The starting design is a 65-residue minibinder modelled against a bacterial Pleckstrin homology domain-containing protein.

Target sequence: MIDFSNGSVFKLSPCDMKDIAPAVAPLLVAGEQFVASFKGVRDFVVFTDKRLIAVNVQGITGKKRDFTSLPYSKVQAFSIETAGTFDLDAELDLWFSGLGKVRLEFRGNADIRQLGQMIATYVL

Starting binder sequence: SPRRPRIFIHGLVLPLPDGGRRLEEGVFVNIADDPAERRRQDRAAERRKRRFLRRVAALLAAVAQ

Predicted starting complex, target first:
Amino acid sequence: MIDFSNGSVFKLSPCDMKDIAPAVAPLLVAGEQFVASFKGVRDFVVFTDKRLIAVNVQGITGKKRDFTSLPYSKVQAFSIETAGTFDLDAELDLWFSGLGKVRLEFRGNADIRQLGQMIATYVL
Amino acid sequence: SPRRPRIFIHGLVLPLPDGGRRLEEGVFVNIADDPAERRRQDRAAERRKRRFLRRVAALLAAVAQ
Repeated sequence: MIDFSNGSVFKLSPCDMKDIAPAVAPLLVAGEQFVASFKGVRDFVVFTDKRLIAVNVQGITGKKRDFTSLPYSKVQAFSIETAGTFDLDAELDLWFSGLGKVRLEFRGNADIRQLGQMIATYVL
Repeated sequence: SPRRPRIFIHGLVLPLPDGGRRLEEGVFVNIADDPAERRRQDRAAERRKRRFLRRVAALLAAVAQ
């Protein structure tokens, strides 16, 4: 069963880890390391060496935050696709067992080859 | 005609009998110059994407059991 239940995150661009690390760091387990962070309009996606953490920022003040743990160990498949022109967005799809497909949309300044290598590294 | 590369990176995480996993990866890139060849390569890319998605669906159905 494929179930996409909360939110594509779109317009993701690389961001300074310091922008989100204080909120995410308390969630990490022993030995878990930050790898990369991306910011959309209000939301963040943080890559660690164990999982993606999607941070959904809600409310006028931004004080309501939901954190979704998306572990690489549950990834069954992934794809990254561009339209083949400069400055075009890229789509990362991740299929998780038990959850379904999650789609992340990156602005053209994201390095999609690096993203592919990173995901391949951690799903093994 | 100018080259506008189309890139499609894909991976299937396949279970092994011993409980491990292996990654079956592929990359498709279309940089054909000739317009007719470029259209042919684009059609091949779409066939590859459909095959990948069909394999994903089969994999997820098998895991759900």

The binder's first strand pairs with a target strand, with backbone hydrogen bonds from I7, I9, G11 and V13 to target T82, I80, F78 and Q76, respectively. On the second strand, L23 sits against target F78, A120, V123 and L124. The binder's helix covers target W95, its R6 and K49 form salt bridges with target E81, and its N-terminal loop reaches target T85.

All structures and binding effects described here are computed predictions, not measurements. Each trial mutates the best design so far, called the baseline.

## Trial 1: R3Y

R3Y ranks higher than the start and becomes the baseline. In the binder's N-terminal loop, arginine has no stable target contact, and tyrosine only grazes target T85. So light a contact does not clearly explain the gain.

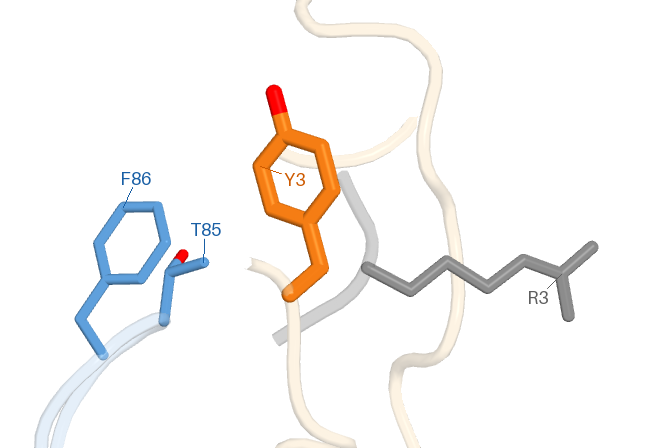
R3Y near target T85 and F86, with the old binder overlaid on the new pose, the old side chain gray, the new one orange and target residues blue. The close-ups each come from a single predicted structure, whose polar contacts are dashed; a bond that most other predictions lack is treated as absent in the text.

## Trial 2: Y3L+L12I

Y3L+L12I is predicted to diminish binding and is dropped. L3 rests more fully on target T85 than tyrosine does, while first-strand position 12 skims target Q76 and A77 with either side chain. Binder L59 loses its contact with target Q76. Neither mutation can be blamed individually.

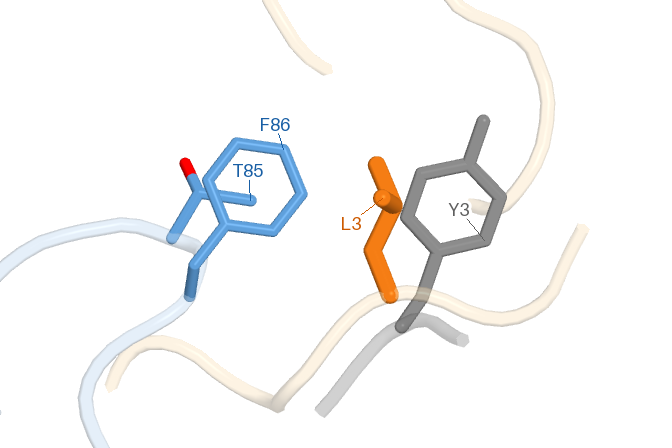
Y3L beside target T85 and F86.

## Trial 3: F8Y+F52M

With F8Y+F52M the design ranks lower, so the baseline stands. Either ring at first-strand position 8 lies against target E81. In the helix, F52 covers target A77, S79 and W95, whereas methionine only brushes the last two. Lost aromatic packing is a plausible cause, though F52M is not tested alone.

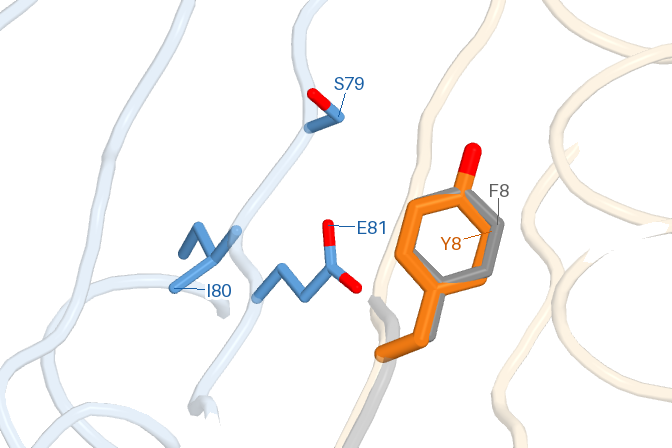
F8Y with target S79, I80 and E81.

## Trial 4: E25L+V27E

E25L+V27E is more likely to bind, by the model, and both second-strand mutations are carried forward. E25 scarcely reaches target A120, while L25 settles against target F78, taking over that contact from binder L23. V27 has no lasting partner, but E27 forms a salt bridge with target R113, which binder I9 now also touches. Both changes look complementary, one hydrophobic and one electrostatic, and this trial does not separate them.

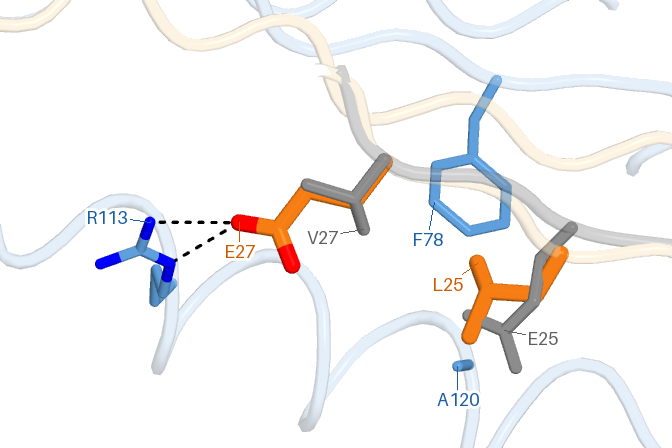
E25L+V27E with target F78, R113 and A120.

## Trial 5: L23I

L23I ranks about level with the baseline and is not kept. This second-strand position retains target A120 and L124 and trades V123 for F78, while binder R21 loses hydrogen bonds to the backbone of target Y72 and V123. The hydrophobic patch appears to accept either isomer.

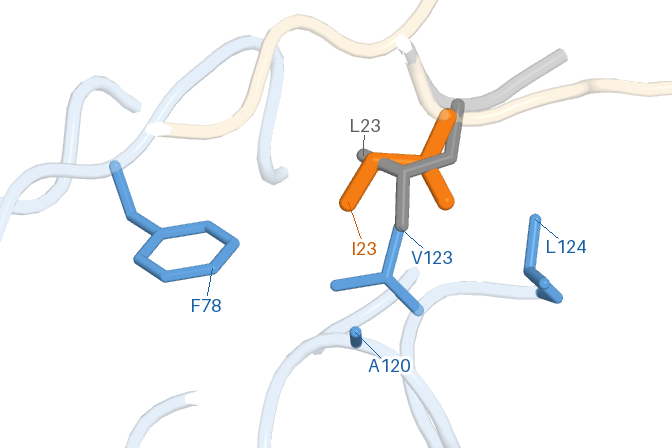
L23I among target F78, A120, V123 and L124.

## Trial 6: R4Q+G11S

R4Q+G11S ranks far lower and is discarded. In the loop, R4 makes a backbone hydrogen bond with target T85 and contacts T85, F86 and L88; glutamine loses the bond and L88. On the first strand, S11 keeps glycine's backbone bond to target F78 and also presses against that residue. Binder L25 loses target F78, I9 loses R113, and L23 loses V123. This wider loosening may matter, but it cannot be assigned to one mutation.

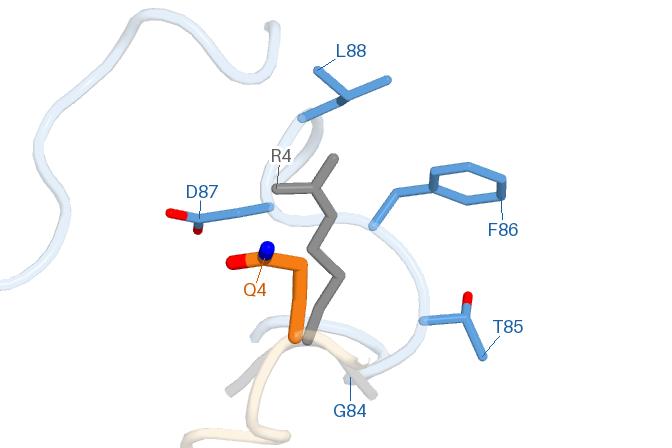
R4Q beside the target loop from G84 to L88.

## Trial 7: L12F

The model makes L12F less likely to bind, and leucine stays. Phenylalanine turns light first-strand contact with target Q76 and A77 into firmer packing against A77. However, binder V56 loses A77 and L60 loses Q76, among other shifts, suggesting that the larger ring competes with the binder's own helix for this surface.

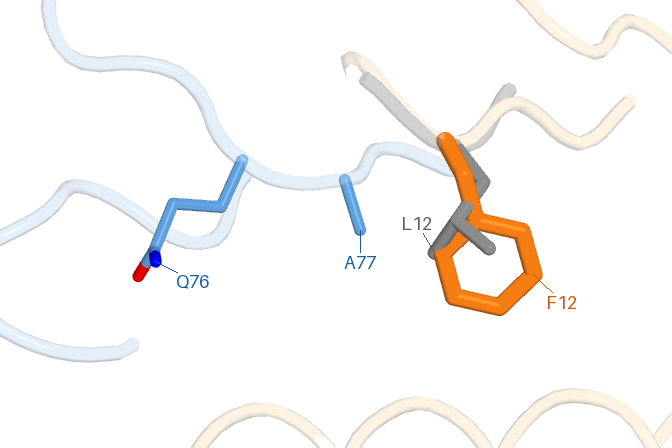
L12F next to target Q76 and A77.

## Trial 8: R4P

R4P is predicted to boost binding and joins the baseline. Proline gives up arginine's backbone hydrogen bond to target T85 and lies along G84, T85 and F86, while binder P5 takes over the contact with target L88. Consecutive prolines may stiffen the binder's loop in a shape that fits the target's.

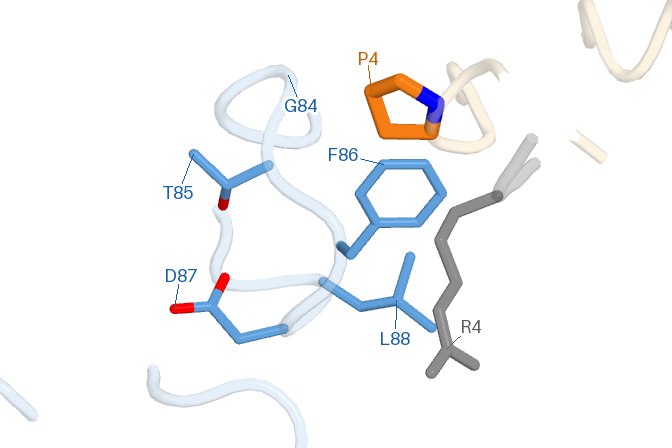
R4P with target G84, T85, F86, D87 and L88.

## Trial 9: L59V

L59V leaves predicted binding essentially unchanged, so the baseline holds. Both side chains reach target Q76 from the helix, and the shorter one seems sufficient.

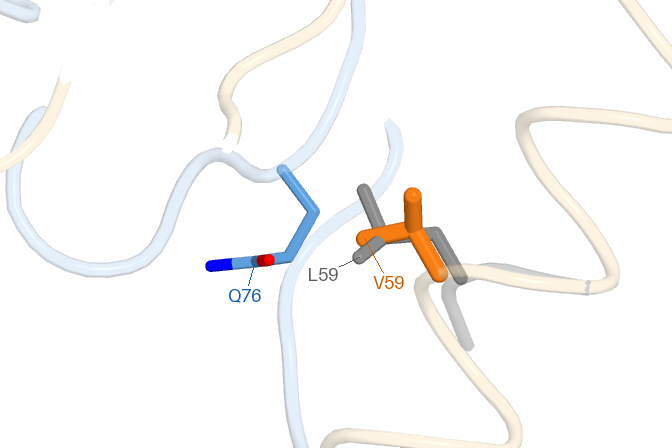
L59V beside target Q76.

## Trial 10: P2R+Y3L

P2R+Y3L ranks lower and is set aside. Loop position 2 only brushes target F86 with either residue, and L3 loses tyrosine's faint contact with it. These marginal contacts explain little. Both trials containing Y3L rank lower, but neither isolates it.

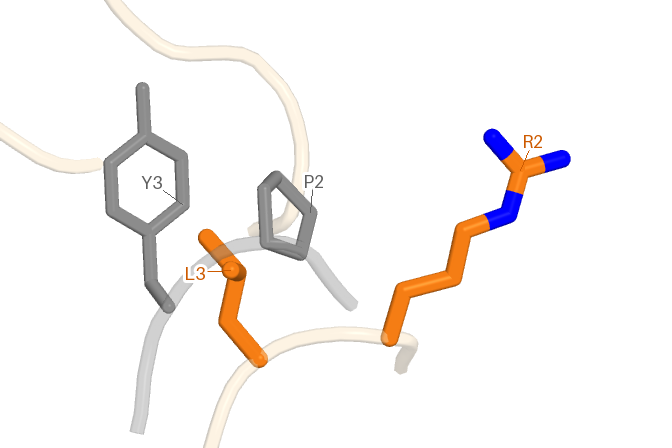
P2R+Y3L, with the old binder overlaid on the new pose and no target residue near enough to draw.

## Trial 11: V13L

V13L is about as likely to bind as the baseline, by the model, and valine is retained. Leucine preserves the first strand's backbone bond to target Q76 and its packing with Q76 and V123, exchanging V75 for F78. Binder L23 loses target V123, so hydrophobic contact seems merely redistributed.

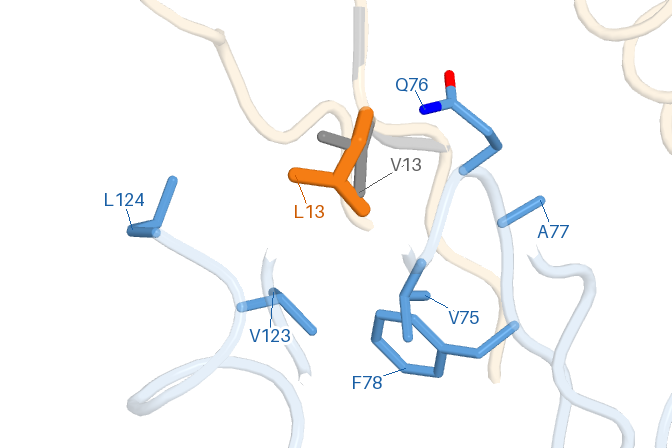
V13L among target V75 to F78, V123 and L124.

## Trial 12: E27V

E27V is predicted to diminish binding sharply, and glutamate stays. Restoring valine removes the second strand's salt bridge with target R113; binder I9 also loses R113, and P5 loses target L88. Because L25 is still present, this single reversal shows that E27 matters in its own right, probably through the charge pair.

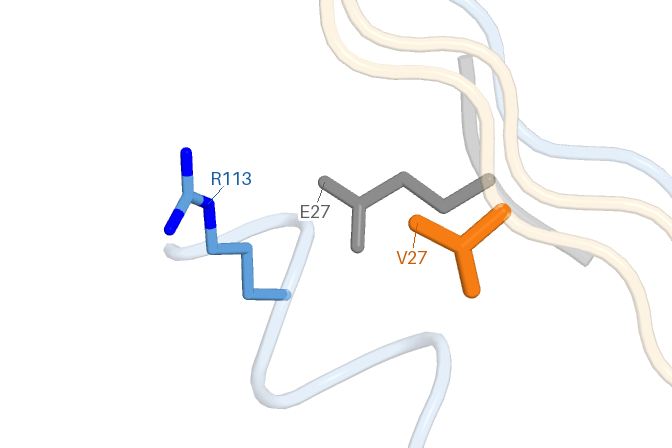
E27V with target R113.

## Trial 13: R6M

The ranking hardly moves with R6M, which is not adopted. Methionine replaces the first strand's salt bridge to target E81 with glancing contacts to E81 and T82. This bridge appears dispensable, perhaps because binder K49 also pairs with E81.

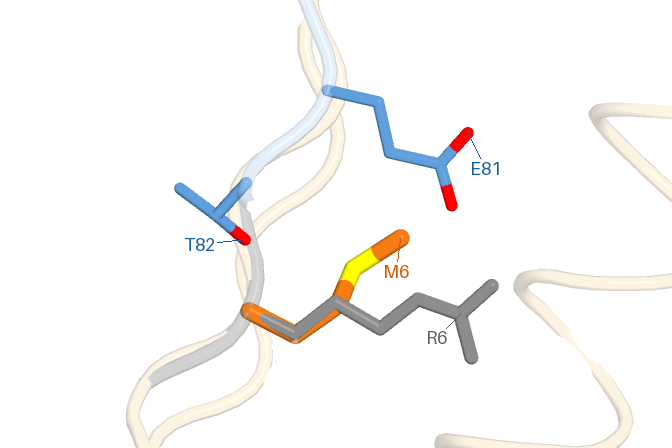
R6M near target E81 and T82.

## Trial 14: I7S+E27D

I7S+E27D ranks lower, leaving the baseline in place. On the first strand, serine keeps the backbone-mediated bonds to target T82 and adds a hydrogen bond to R113, but loses isoleucine's packing against T82 and I112. Binder I9 picks up I112, and D27 still forms the R113 salt bridge. Reduced hydrophobic bulk at position 7 may be responsible, although the shorter acid could also contribute.

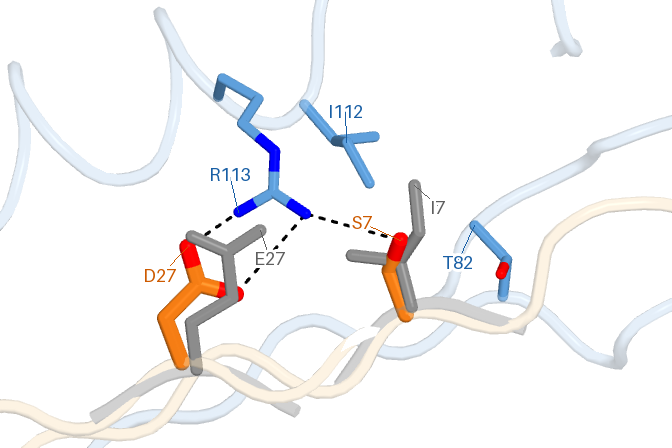
I7S+E27D with target T82, I112 and R113.

## Trial 15: R6V+G11Y

R6V+G11Y has little net effect on predicted binding and is not carried forward. V6 gives up the salt bridge with target E81 and just grazes T82. Y11 keeps the backbone bond to target F78 and adds packing with F78 and G116, while binder L25 loses F78 and L23 loses V123. Gains and losses may cancel; in this pairing, position 11 has room for a large ring.

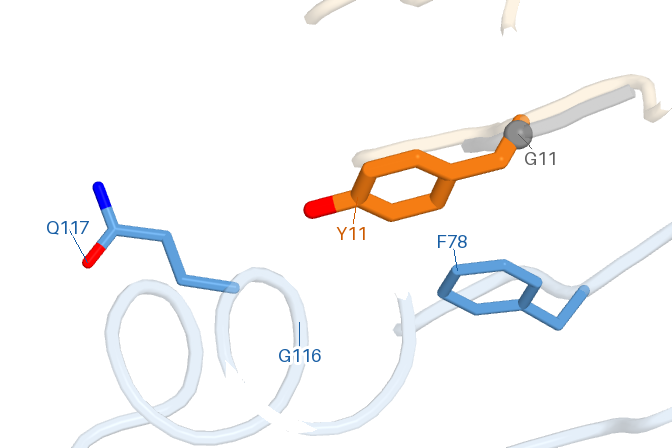
G11Y with target F78, G116 and Q117.

## Trial 16: P5S

By the model, P5S makes binding less likely, so proline remains. P5 rests against target L88, whereas serine makes only slight contact with T82. The loop probably loses both a hydrophobic contact and some rigidity.

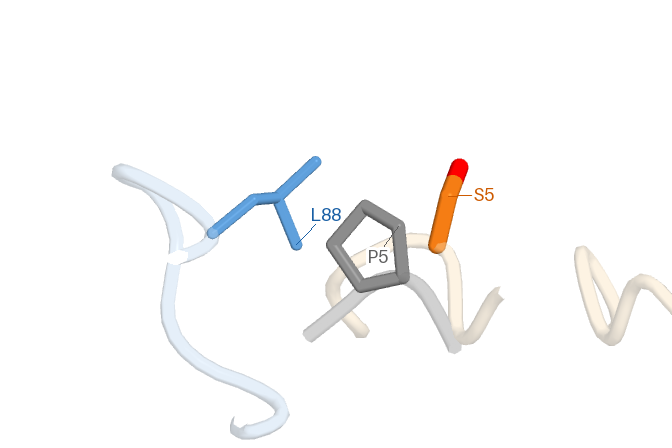
P5S near target L88.

## The final design and the target's preferences

The best design is that of trial 8, carrying R3Y+R4P+E25L+V27E. It ranks far higher than the start, and its interface is predicted with confidence.

Final binder sequence: SPYPPRIFIHGLVLPLPDGGRRLELGEFVNIADDPAERRRQDRAAERRKRRFLRRVAALLAAVAQ

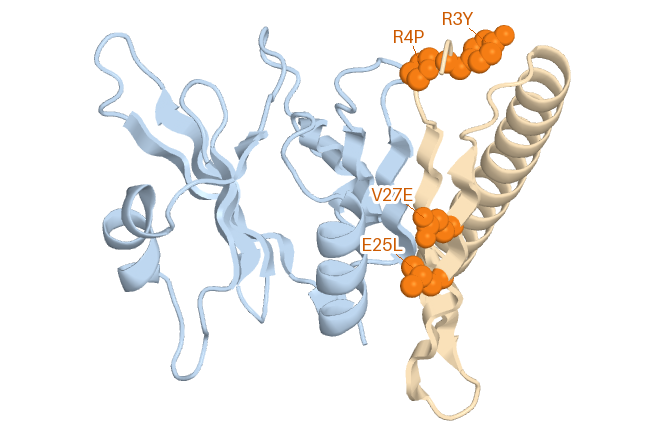
The whole final complex, with the target pale blue, the binder pale orange and side chains that differ from the start as orange spheres.

The predictions favor a binder that pairs its backbone with target Q76 to T82 through positions 7, 9, 11 and 13, with hydrophobic side chains around that pairing. In the best design, I7 meets target I112, L25 meets F78, L23 covers A120, V123 and L124, and F52 and its helix neighbours cover W95. The clearest preference is glutamate at binder position 27, opposite target R113. Prolines at 4 and 5 are favored against the target's G84 to L88 loop, as is tyrosine at 3, for less evident reasons.

Similar aliphatic residues are tolerated at binder positions 13, 23 and 59, and position 6 need not be charged. The predictions argue against valine at 27, phenylalanine at 12 and serine at 5. They also disfavor Y3L+L12I, P2R+Y3L, F8Y+F52M, I7S+E27D and especially R4Q+G11S, although that evidence applies only to the pairs.